The target is the ATP-dependent Clp protease adapter protein ClpS from Actinomycetota.

Target sequence: MLERKTDEAIDKPWVTVVWDDPVNLMSYVTFVLRKLFGYSTDKAKELMMQVHTEGKAVVSTGDRDKVEGDVRKLHAAGLWATMQRDS

Starting binder, a minibinder of 93 residues: PRLIRHIQIPVKVPNEDDEDEVDEYFVILRIFRDENGEISGRLALVSGSDGLEIREAEVSEADVREALDIIESAKSAKELVDRVDALIDRLRQ

Structure prediction before any mutation:
Amino acid sequence: MLERKTDEAIDKPWVTVVWDDPVNLMSYVTFVLRKLFGYSTDKAKELMMQVHTEGKAVVSTGDRDKVEGDVRKLHAAGLWATMQRDS
Amino acid sequence: PRLIRHIQIPVKVPNEDDEDEVDEYFVILRIFRDENGEISGRLALVSGSDGLEIREAEVSEADVREALDIIESAKSAKELVDRVDALIDRLRQ
Repeated sequence: MLERKTDEAIDKPWVTVVWDDPVNLMSYVTFVLRKLFGYSTDKAKELMMQVHTEGKAVVSTGDRDKVEGDVRKLHAAGLWATMQRDS
Repeated sequence: PRLIRHIQIPVKVPNEDDEDEVDEYFVILRIFRDENGEISGRLALVSGSDGLEIREAEVSEADVREALDIIESAKSAKELVDRVDALIDRLRQ
């Protein structure tokens, strides 16, 4: 019996990047990440601190349509966000 | 237009149906001034009750003054949210 290999890599070619923005409160960034992406408070604070200290953080990944939607929601929330192809 | 003021207010409203629950919001008012000196803004109510829901409206100078008055005069978190929400509703008609 030959077992055919059918495993396919999950294709998530896009990421959502949030950039540091001097006008938004850190608590607001944390709030947006918790509510938009379902992160725990601890993870959302970790990502927010990465934005603050490193200038940016990846906050979601997915196909183009998903990440475009995430960027639109982040822009609507007043955060600076871009999308990038994950190689 | 140039952003001249950015107000962000976290608001927690006790849930009337479950005293252990708090509905979380942010009230956001952005105020801009254009090259002619005219004032405008954007007023937003950001709700965290079910995911992230954003209700917002563009505001004229008169409505900026009204929004500031609401922020300064509201006596409770619930009053603040209700009055901001009502102003947004009126402006979106």

All structures and effects on binding described here come from computation, not from experiments.

## Round 1: Leu3 and Gln8

Changing the binder's Leu3 and Gln8 both to Tyr is predicted to weaken binding greatly. Tyr3 touches the target's Val23, as leucine does. Tyr8, on the same first strand, keeps a hydrogen bond to the target's Asn24 but loses glutamine's bond to the Leu25 backbone. That loss may outweigh new contacts elsewhere. The starting design remains the template.

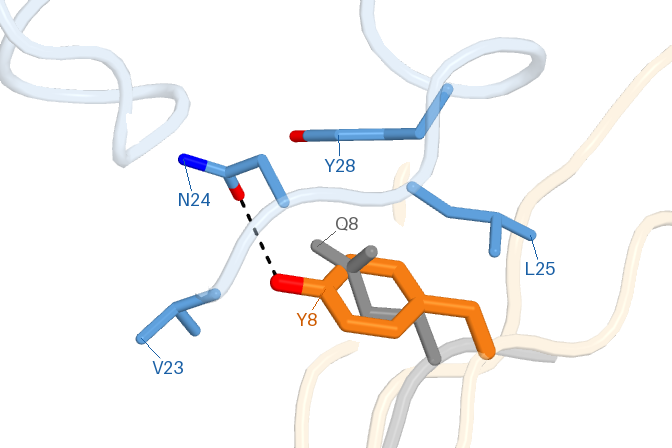
Gln8 to Tyr beside the target's Val23, Asn24, Leu25 and Tyr28, with the old side chain gray, the new one orange and target residues blue. The close-ups each come from a single predicted structure, whose polar contacts are dashed; only those that persist from model to model count as bonds in the text.

## Round 2: Phe26 and Leu52

With Phe26 and Leu52 both changed to Val, predicted affinity falls sharply, and no reliable complex emerges. In the template, Phe26 on the second strand meets the target's Tyr28 and Phe31, while the loop residue Leu52 rests against its Phe31, Val32, Lys35 and Leu36. Valine may be too short to cover this largely hydrophobic surface.

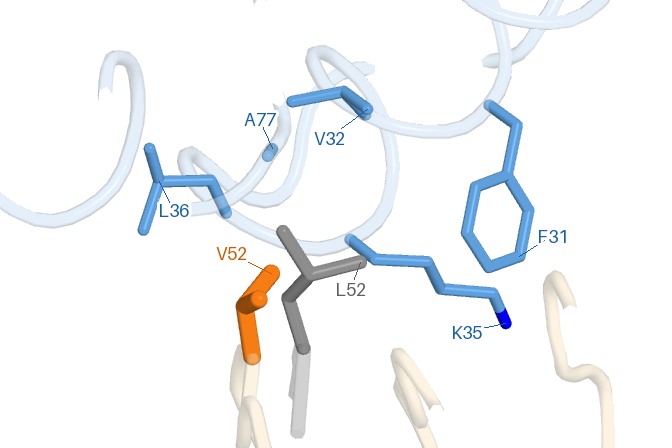
Leu52 to Val, with the target's Phe31, Val32, Lys35 and Leu36.

## Round 3: Gln8 and Leu52

Gln8 to Met with Leu52 to Asp is predicted to weaken binding severely. The binder's placement becomes uncertain. Methionine lacks the amide that bonds to the target's Asn24 and Leu25, and aspartate would bring a charge to its nonpolar Phe31 and Leu36. Either could be costly.

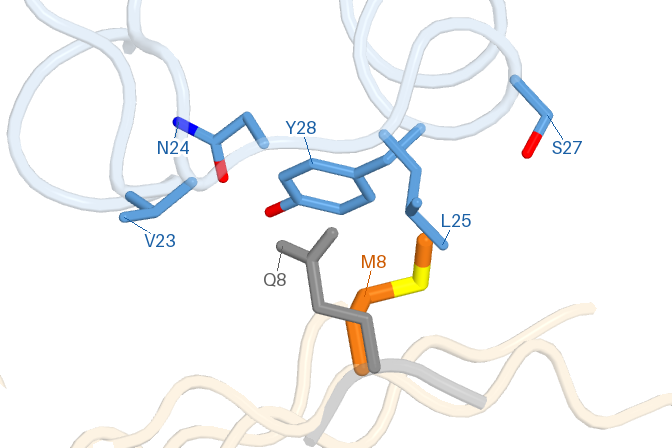
Gln8 to Met, near the target's Asn24, Leu25 and Tyr28.

## Round 4: Gln8 and Ile28

Gln8 to Ile and Ile28 to Gln bring a large drop in predicted affinity. With no dependable model, the explanation rests on the template: the pair removes hydrogen bonding at position 8 and puts a polar group where the binder's Ile28 lies against the target's Tyr28 ring.

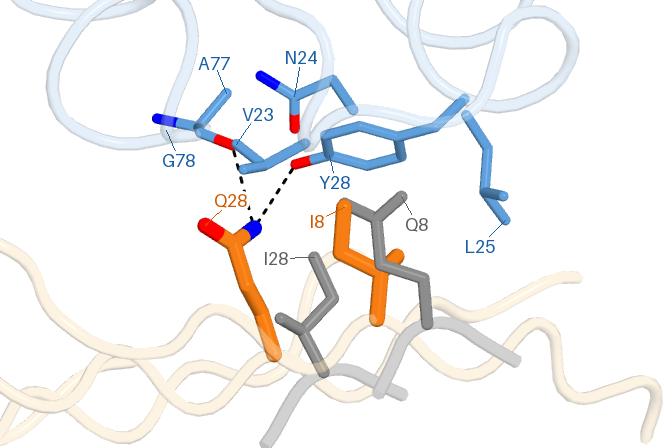
Gln8 to Ile and Ile28 to Gln, with the target's Asn24, Leu25 and Tyr28.

## Round 5: Gly51 and Leu52

Changing Gly51 to Ser and Leu52 to Tyr is predicted to weaken binding substantially. Gly51 only grazes the target's Lys35, and serine makes no lasting contact. Tyr52 keeps the target's Lys35 and Leu36 but loses Phe31 and Val32, suggesting that the larger ring fits less well. Replacing glycine may also strain the loop.

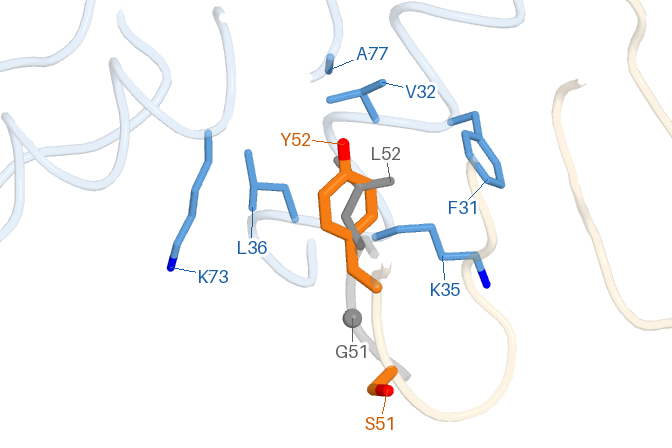
Leu52 to Tyr and Gly51 to Ser, beside the target's Phe31, Val32, Lys35 and Leu36.

## Round 6: Phe26 and Glu56

Predicted affinity falls steeply with Phe26 to Ile and Glu56 to Ala. The complex cannot be modelled with confidence. Glu56, on the fourth strand, hardly reaches the target's Ala76, so losing the ring against its Tyr28 and Phe31 is the likelier cause, though the pair cannot prove it.

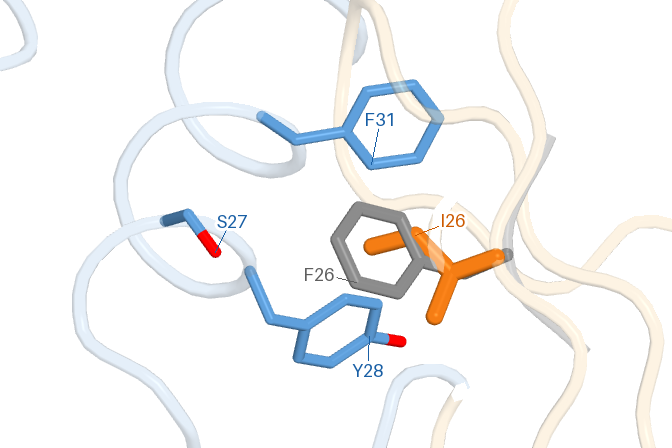
Phe26 to Ile, overlaid on the template's pose, with the target's Ser27, Tyr28 and Phe31.

## Round 7: Ile28 and Leu52

Ile28 to Val plus Leu52 to Val is predicted to make binding much weaker. Each change removes just one carbon, yet no trustworthy arrangement is found. The contacts with the target's Tyr28 and the patch around its Phe31 may depend on reach as well as hydrophobicity.

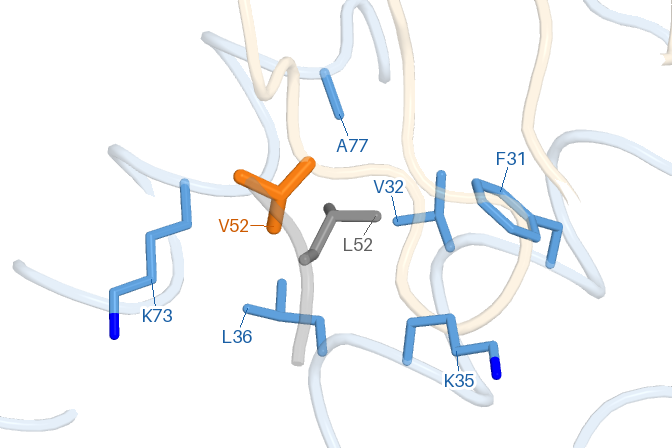
Leu52 to Val, overlaid on the template's pose, near the target's Phe31, Val32, Lys35 and Leu36.

## Round 8: His6 and Gln8

When His6 becomes Asp and Gln8 becomes Ile, predicted affinity drops heavily and the binding geometry is unresolved. Aspartate would place a charge where histidine leans on the target's Val23, while isoleucine cannot supply glutamine's hydrogen bonds.

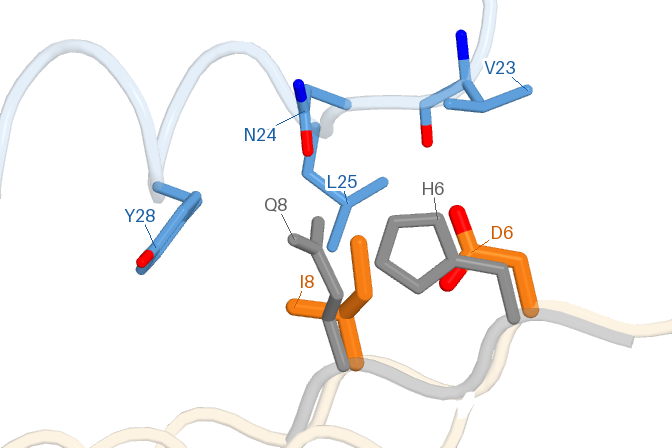
Gln8 to Ile and His6 to Asp, with the target's Val23, Asn24 and Leu25.

## Round 9: Gly51 and Ile54

Gly51 to Asn with Ile54 to Tyr is predicted to weaken binding greatly. Asn51 has no steady partner, and Tyr54, on the fourth strand, touches the target's Ala76 and Ala77 just as isoleucine does. The contacts do not explain a loss this large.

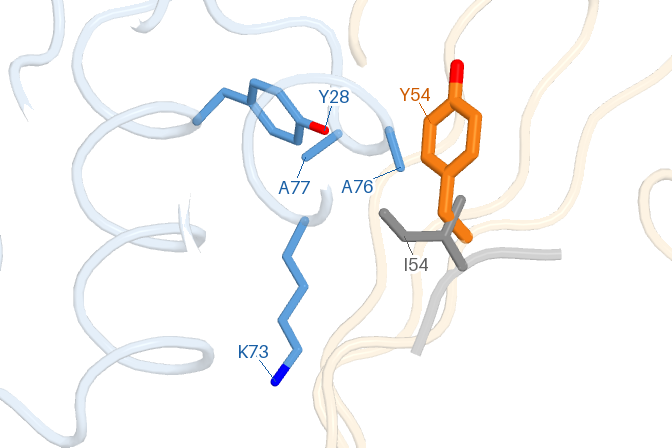
Ile54 to Tyr, beside the target's Ala76 and Ala77.

## Round 10: Glu24 and Glu56

Changing Glu24 and Glu56 both to Lys sends predicted affinity far down, leaving no credible complex. In the template, the binder's Glu24 on the second strand forms salt bridges with the target's Arg34 and Lys35. Lysine would probably turn that attraction into repulsion.

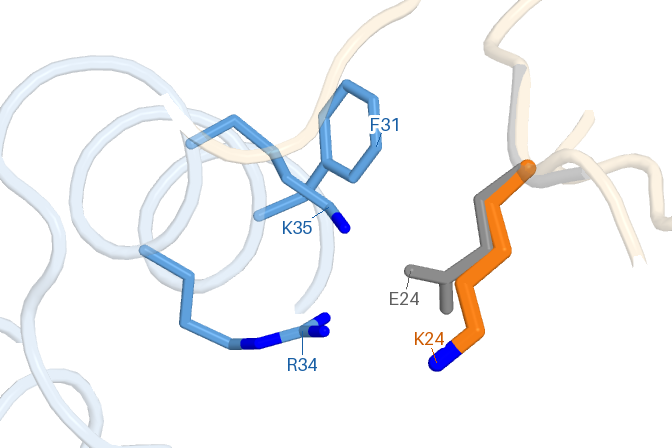
Glu24 to Lys, overlaid on the template's pose, with the target's Phe31, Arg34 and Lys35.

## Round 11: Gln8 and Phe26

Gln8 to His and Phe26 to Ile are together predicted to weaken binding sharply. The binder again has no well-defined position. Histidine can form hydrogen bonds, but perhaps not in glutamine's geometry, and isoleucine offers the target's Tyr28 and Phe31 less surface than phenylalanine.

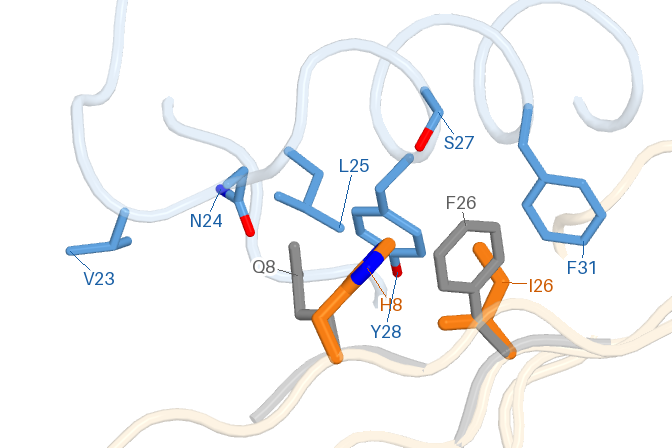
Gln8 to His and Phe26 to Ile, overlaid on the template's pose, near the target's Asn24, Leu25, Tyr28 and Phe31.

## Round 12: Val46 and Gly48

Val46 to Leu with Gly48 to Tyr causes a large fall in predicted affinity, without a reliable structure. In the template, Val46 on the third strand touches the target's Phe31, and the backbone of loop residue Gly48 hydrogen-bonds to its Lys35. Added bulk may prevent this close approach.

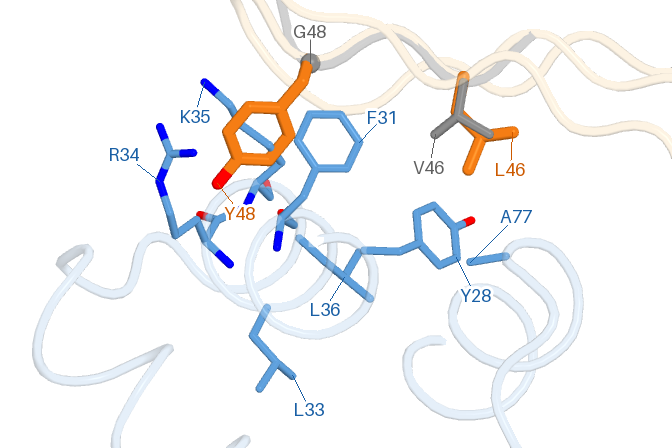
Gly48 to Tyr and Val46 to Leu, overlaid on the template's pose, with the target's Phe31, Arg34 and Lys35.

## Round 13: Phe26 and Ile54

Changing Phe26 to Met and Ile54 to Arg is predicted to weaken binding severely. How the chains would meet is unclear. Methionine is hydrophobic but has no flat ring for the target's aromatic residues, and charged arginine seems poorly matched to its Ala76 and Ala77.

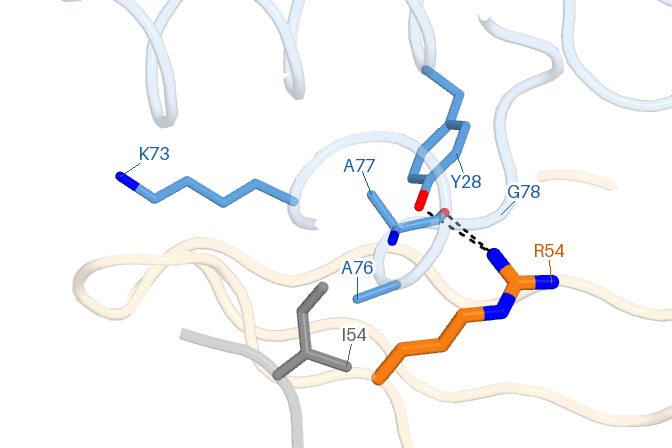
Ile54 to Arg, near the target's Lys73, Ala76 and Ala77.

## Round 14: His6 and Phe26

His6 to Asn with Phe26 to Trp is predicted to strengthen binding. Where histidine simply rests against the target's Val23, Asn6 hydrogen-bonds to that residue's backbone. Trp26 keeps the target's Tyr28 and Phe31 and extends to Leu25 and Ser27, as might be expected of a broader ring. The binder's Arg30 also gains a hydrogen bond to the target's Asn24.

Both changes plausibly help, but their shares cannot be separated. This design becomes the template.

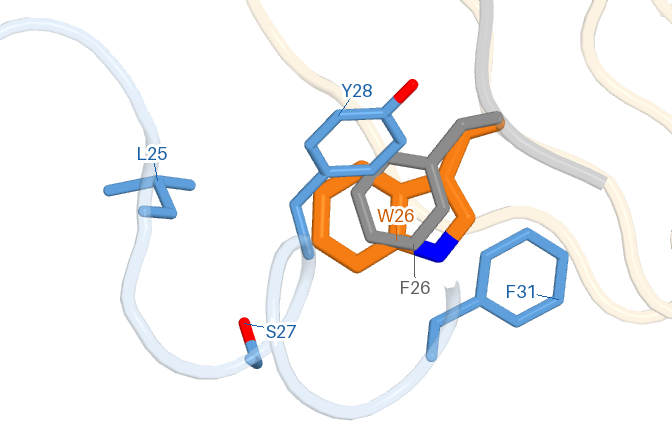
Phe26 to Trp, with the target's Leu25, Ser27, Tyr28 and Phe31.

## Round 15: Gln8 and Arg30

With Gln8 to Arg and Arg30 to Gln, predicted affinity falls far below the new template's, and the modelled placement is unreliable. Both original residues, on the first and second strands, hydrogen-bond to the target's Asn24. Swapping them preserves composition but probably misplaces the bonding groups.

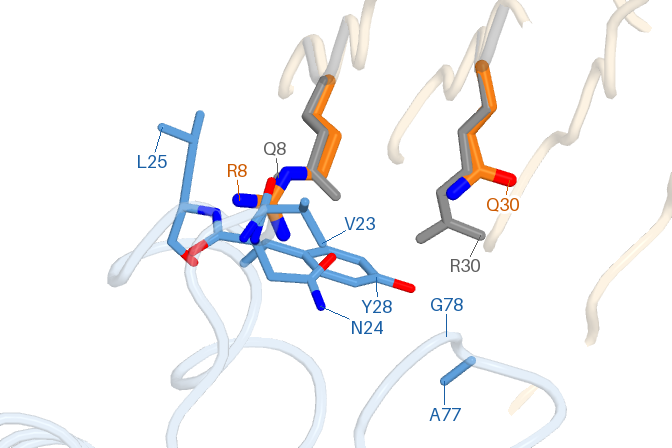
Gln8 to Arg and Arg30 to Gln, overlaid on the template's pose, near the target's Asn24, Leu25 and Gly78.

## Round 16: Lys12 and Ala44

Predicted affinity rises when Lys12 changes to Glu and Ala44 to Leu. Position 12, on the first strand, has no steady target contact before or after. On the third strand, Leu44 just brushes the target's Ala76 and Ala77, where alanine makes no lasting contact, and the binder's Val46 now meets the target's Tyr28.

Leucine may fill space at the interface edge, or the charge reversal may act at a distance; these modest contacts do not settle it. Both changes join Asn6 and Trp26 in the template.

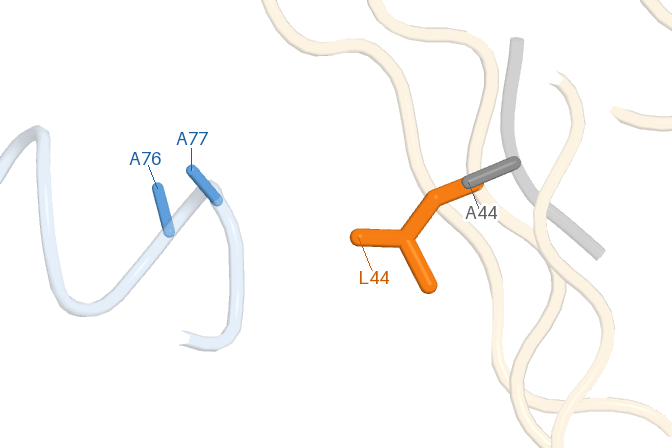
Ala44 to Leu, beside the target's Ala76 and Ala77.

## Round 17: Glu24 and Leu52

Glu24 to Asn with Leu52 to Phe is predicted to weaken binding greatly. Neutral Asn24 in the binder gives up the salt bridges to the target's Arg34 and Lys35 and only skims its Phe31. Phe52 gains the target's Val32 and Ala77 but loses Phe31, and the binder's Gly48 no longer bonds to Lys35. The new hydrophobic contacts apparently cannot repay these losses.

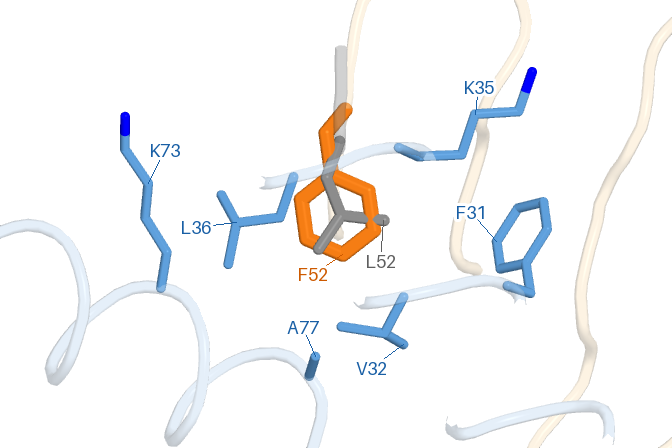
Leu52 to Phe, with the target's Phe31, Val32, Lys35, Leu36 and Ala77.

## Round 18: Leu3 and Gly51

Changing Leu3 to Phe and Gly51 to Asp lowers predicted affinity. Phe3 keeps leucine's contact with the target's Val23, while Asp51 loses glycine's faint touch on its Lys35 and forms no salt bridge. The binder's Gln8 and Glu24 even add contacts with the target's Tyr28 and Phe31, respectively, so the contacts leave the decline largely unexplained.

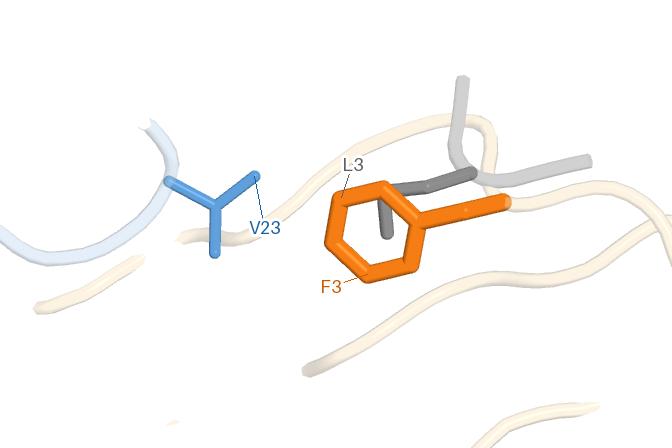
Leu3 to Phe, beside the target's Val23.

## Round 19: Arg30 and Ile54

Arg30 to Tyr with Ile54 to Leu is predicted to weaken binding substantially. By this stage the template's Arg30 hydrogen-bonds to the target's Asn24 and Gly78 backbone. Tyr30 keeps the Asn24 bond and touches the target's Val23, but loses Gly78. Leu54 retains the target's Ala76 and Ala77, so the missing bond is a plausible cause, though leucine's different shape could also matter.

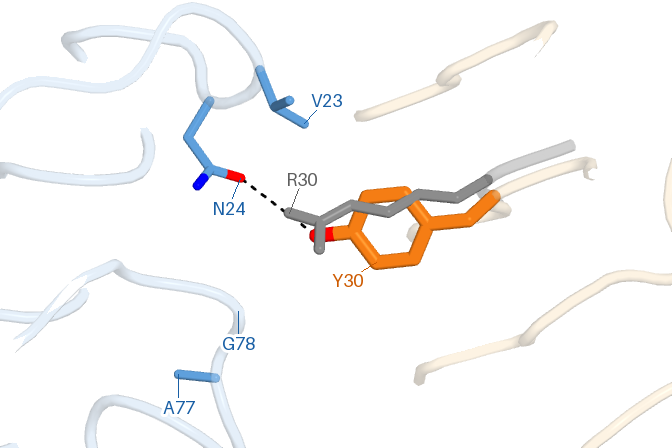
Arg30 to Tyr, with the target's Val23, Asn24, Ala77 and Gly78.

## What the predictions favor

The best design is the template from round 16, carrying His6 to Asn, Lys12 to Glu, Phe26 to Trp and Ala44 to Leu. Its interface is modelled with confidence, and it is predicted to bind more strongly than the starting design.

Final sequence: PRLIRNIQIPVEVPNEDDEDEVDEYWVILRIFRDENGEISGRLLLVSGSDGLEIREAEVSEADVREALDIIESAKSAKELVDRVDALIDRLRQ

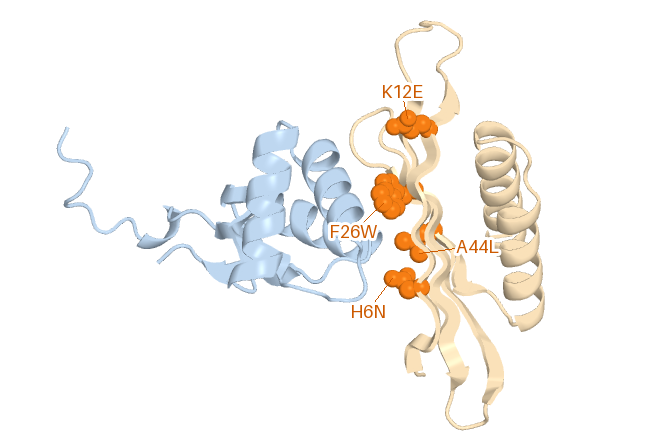
The final complex, with the target pale blue, the binder pale orange and side chains that differ from the start as orange spheres.

Because every round pairs changes, preferences at single positions are inferences. At the center, the predictions favor a broad aromatic side chain, Trp26, against the target's Leu25, Ser27, Tyr28 and Phe31. Aliphatic binder residues surround it: Ile28 and Val46 at the target's Tyr28, Leu52 at its Phe31, Lys35 and Leu36, and Ile54 at its Ala76 and Ala77, with Leu44 at the fringe.

The target's Val23 to Leu25 loop favors well-placed hydrogen-bonding groups from the binder's Asn6, Gln8 and Arg30, with Leu3 covering Val23 and Arg30 also reaching Gly78. The target's Arg34 and Lys35 favor an acidic partner, the binder's Glu24, and a close backbone approach by its Gly48.

The predictions argue against shrinking binder position 26, removing the negative charge at 24, or replacing Gln8, Arg30 or the loop glycines 48 and 51. They also discourage smaller, charged or aromatic substitutes for Leu52 and departures from Ile54, where shape appears to matter as much as hydrophobicity.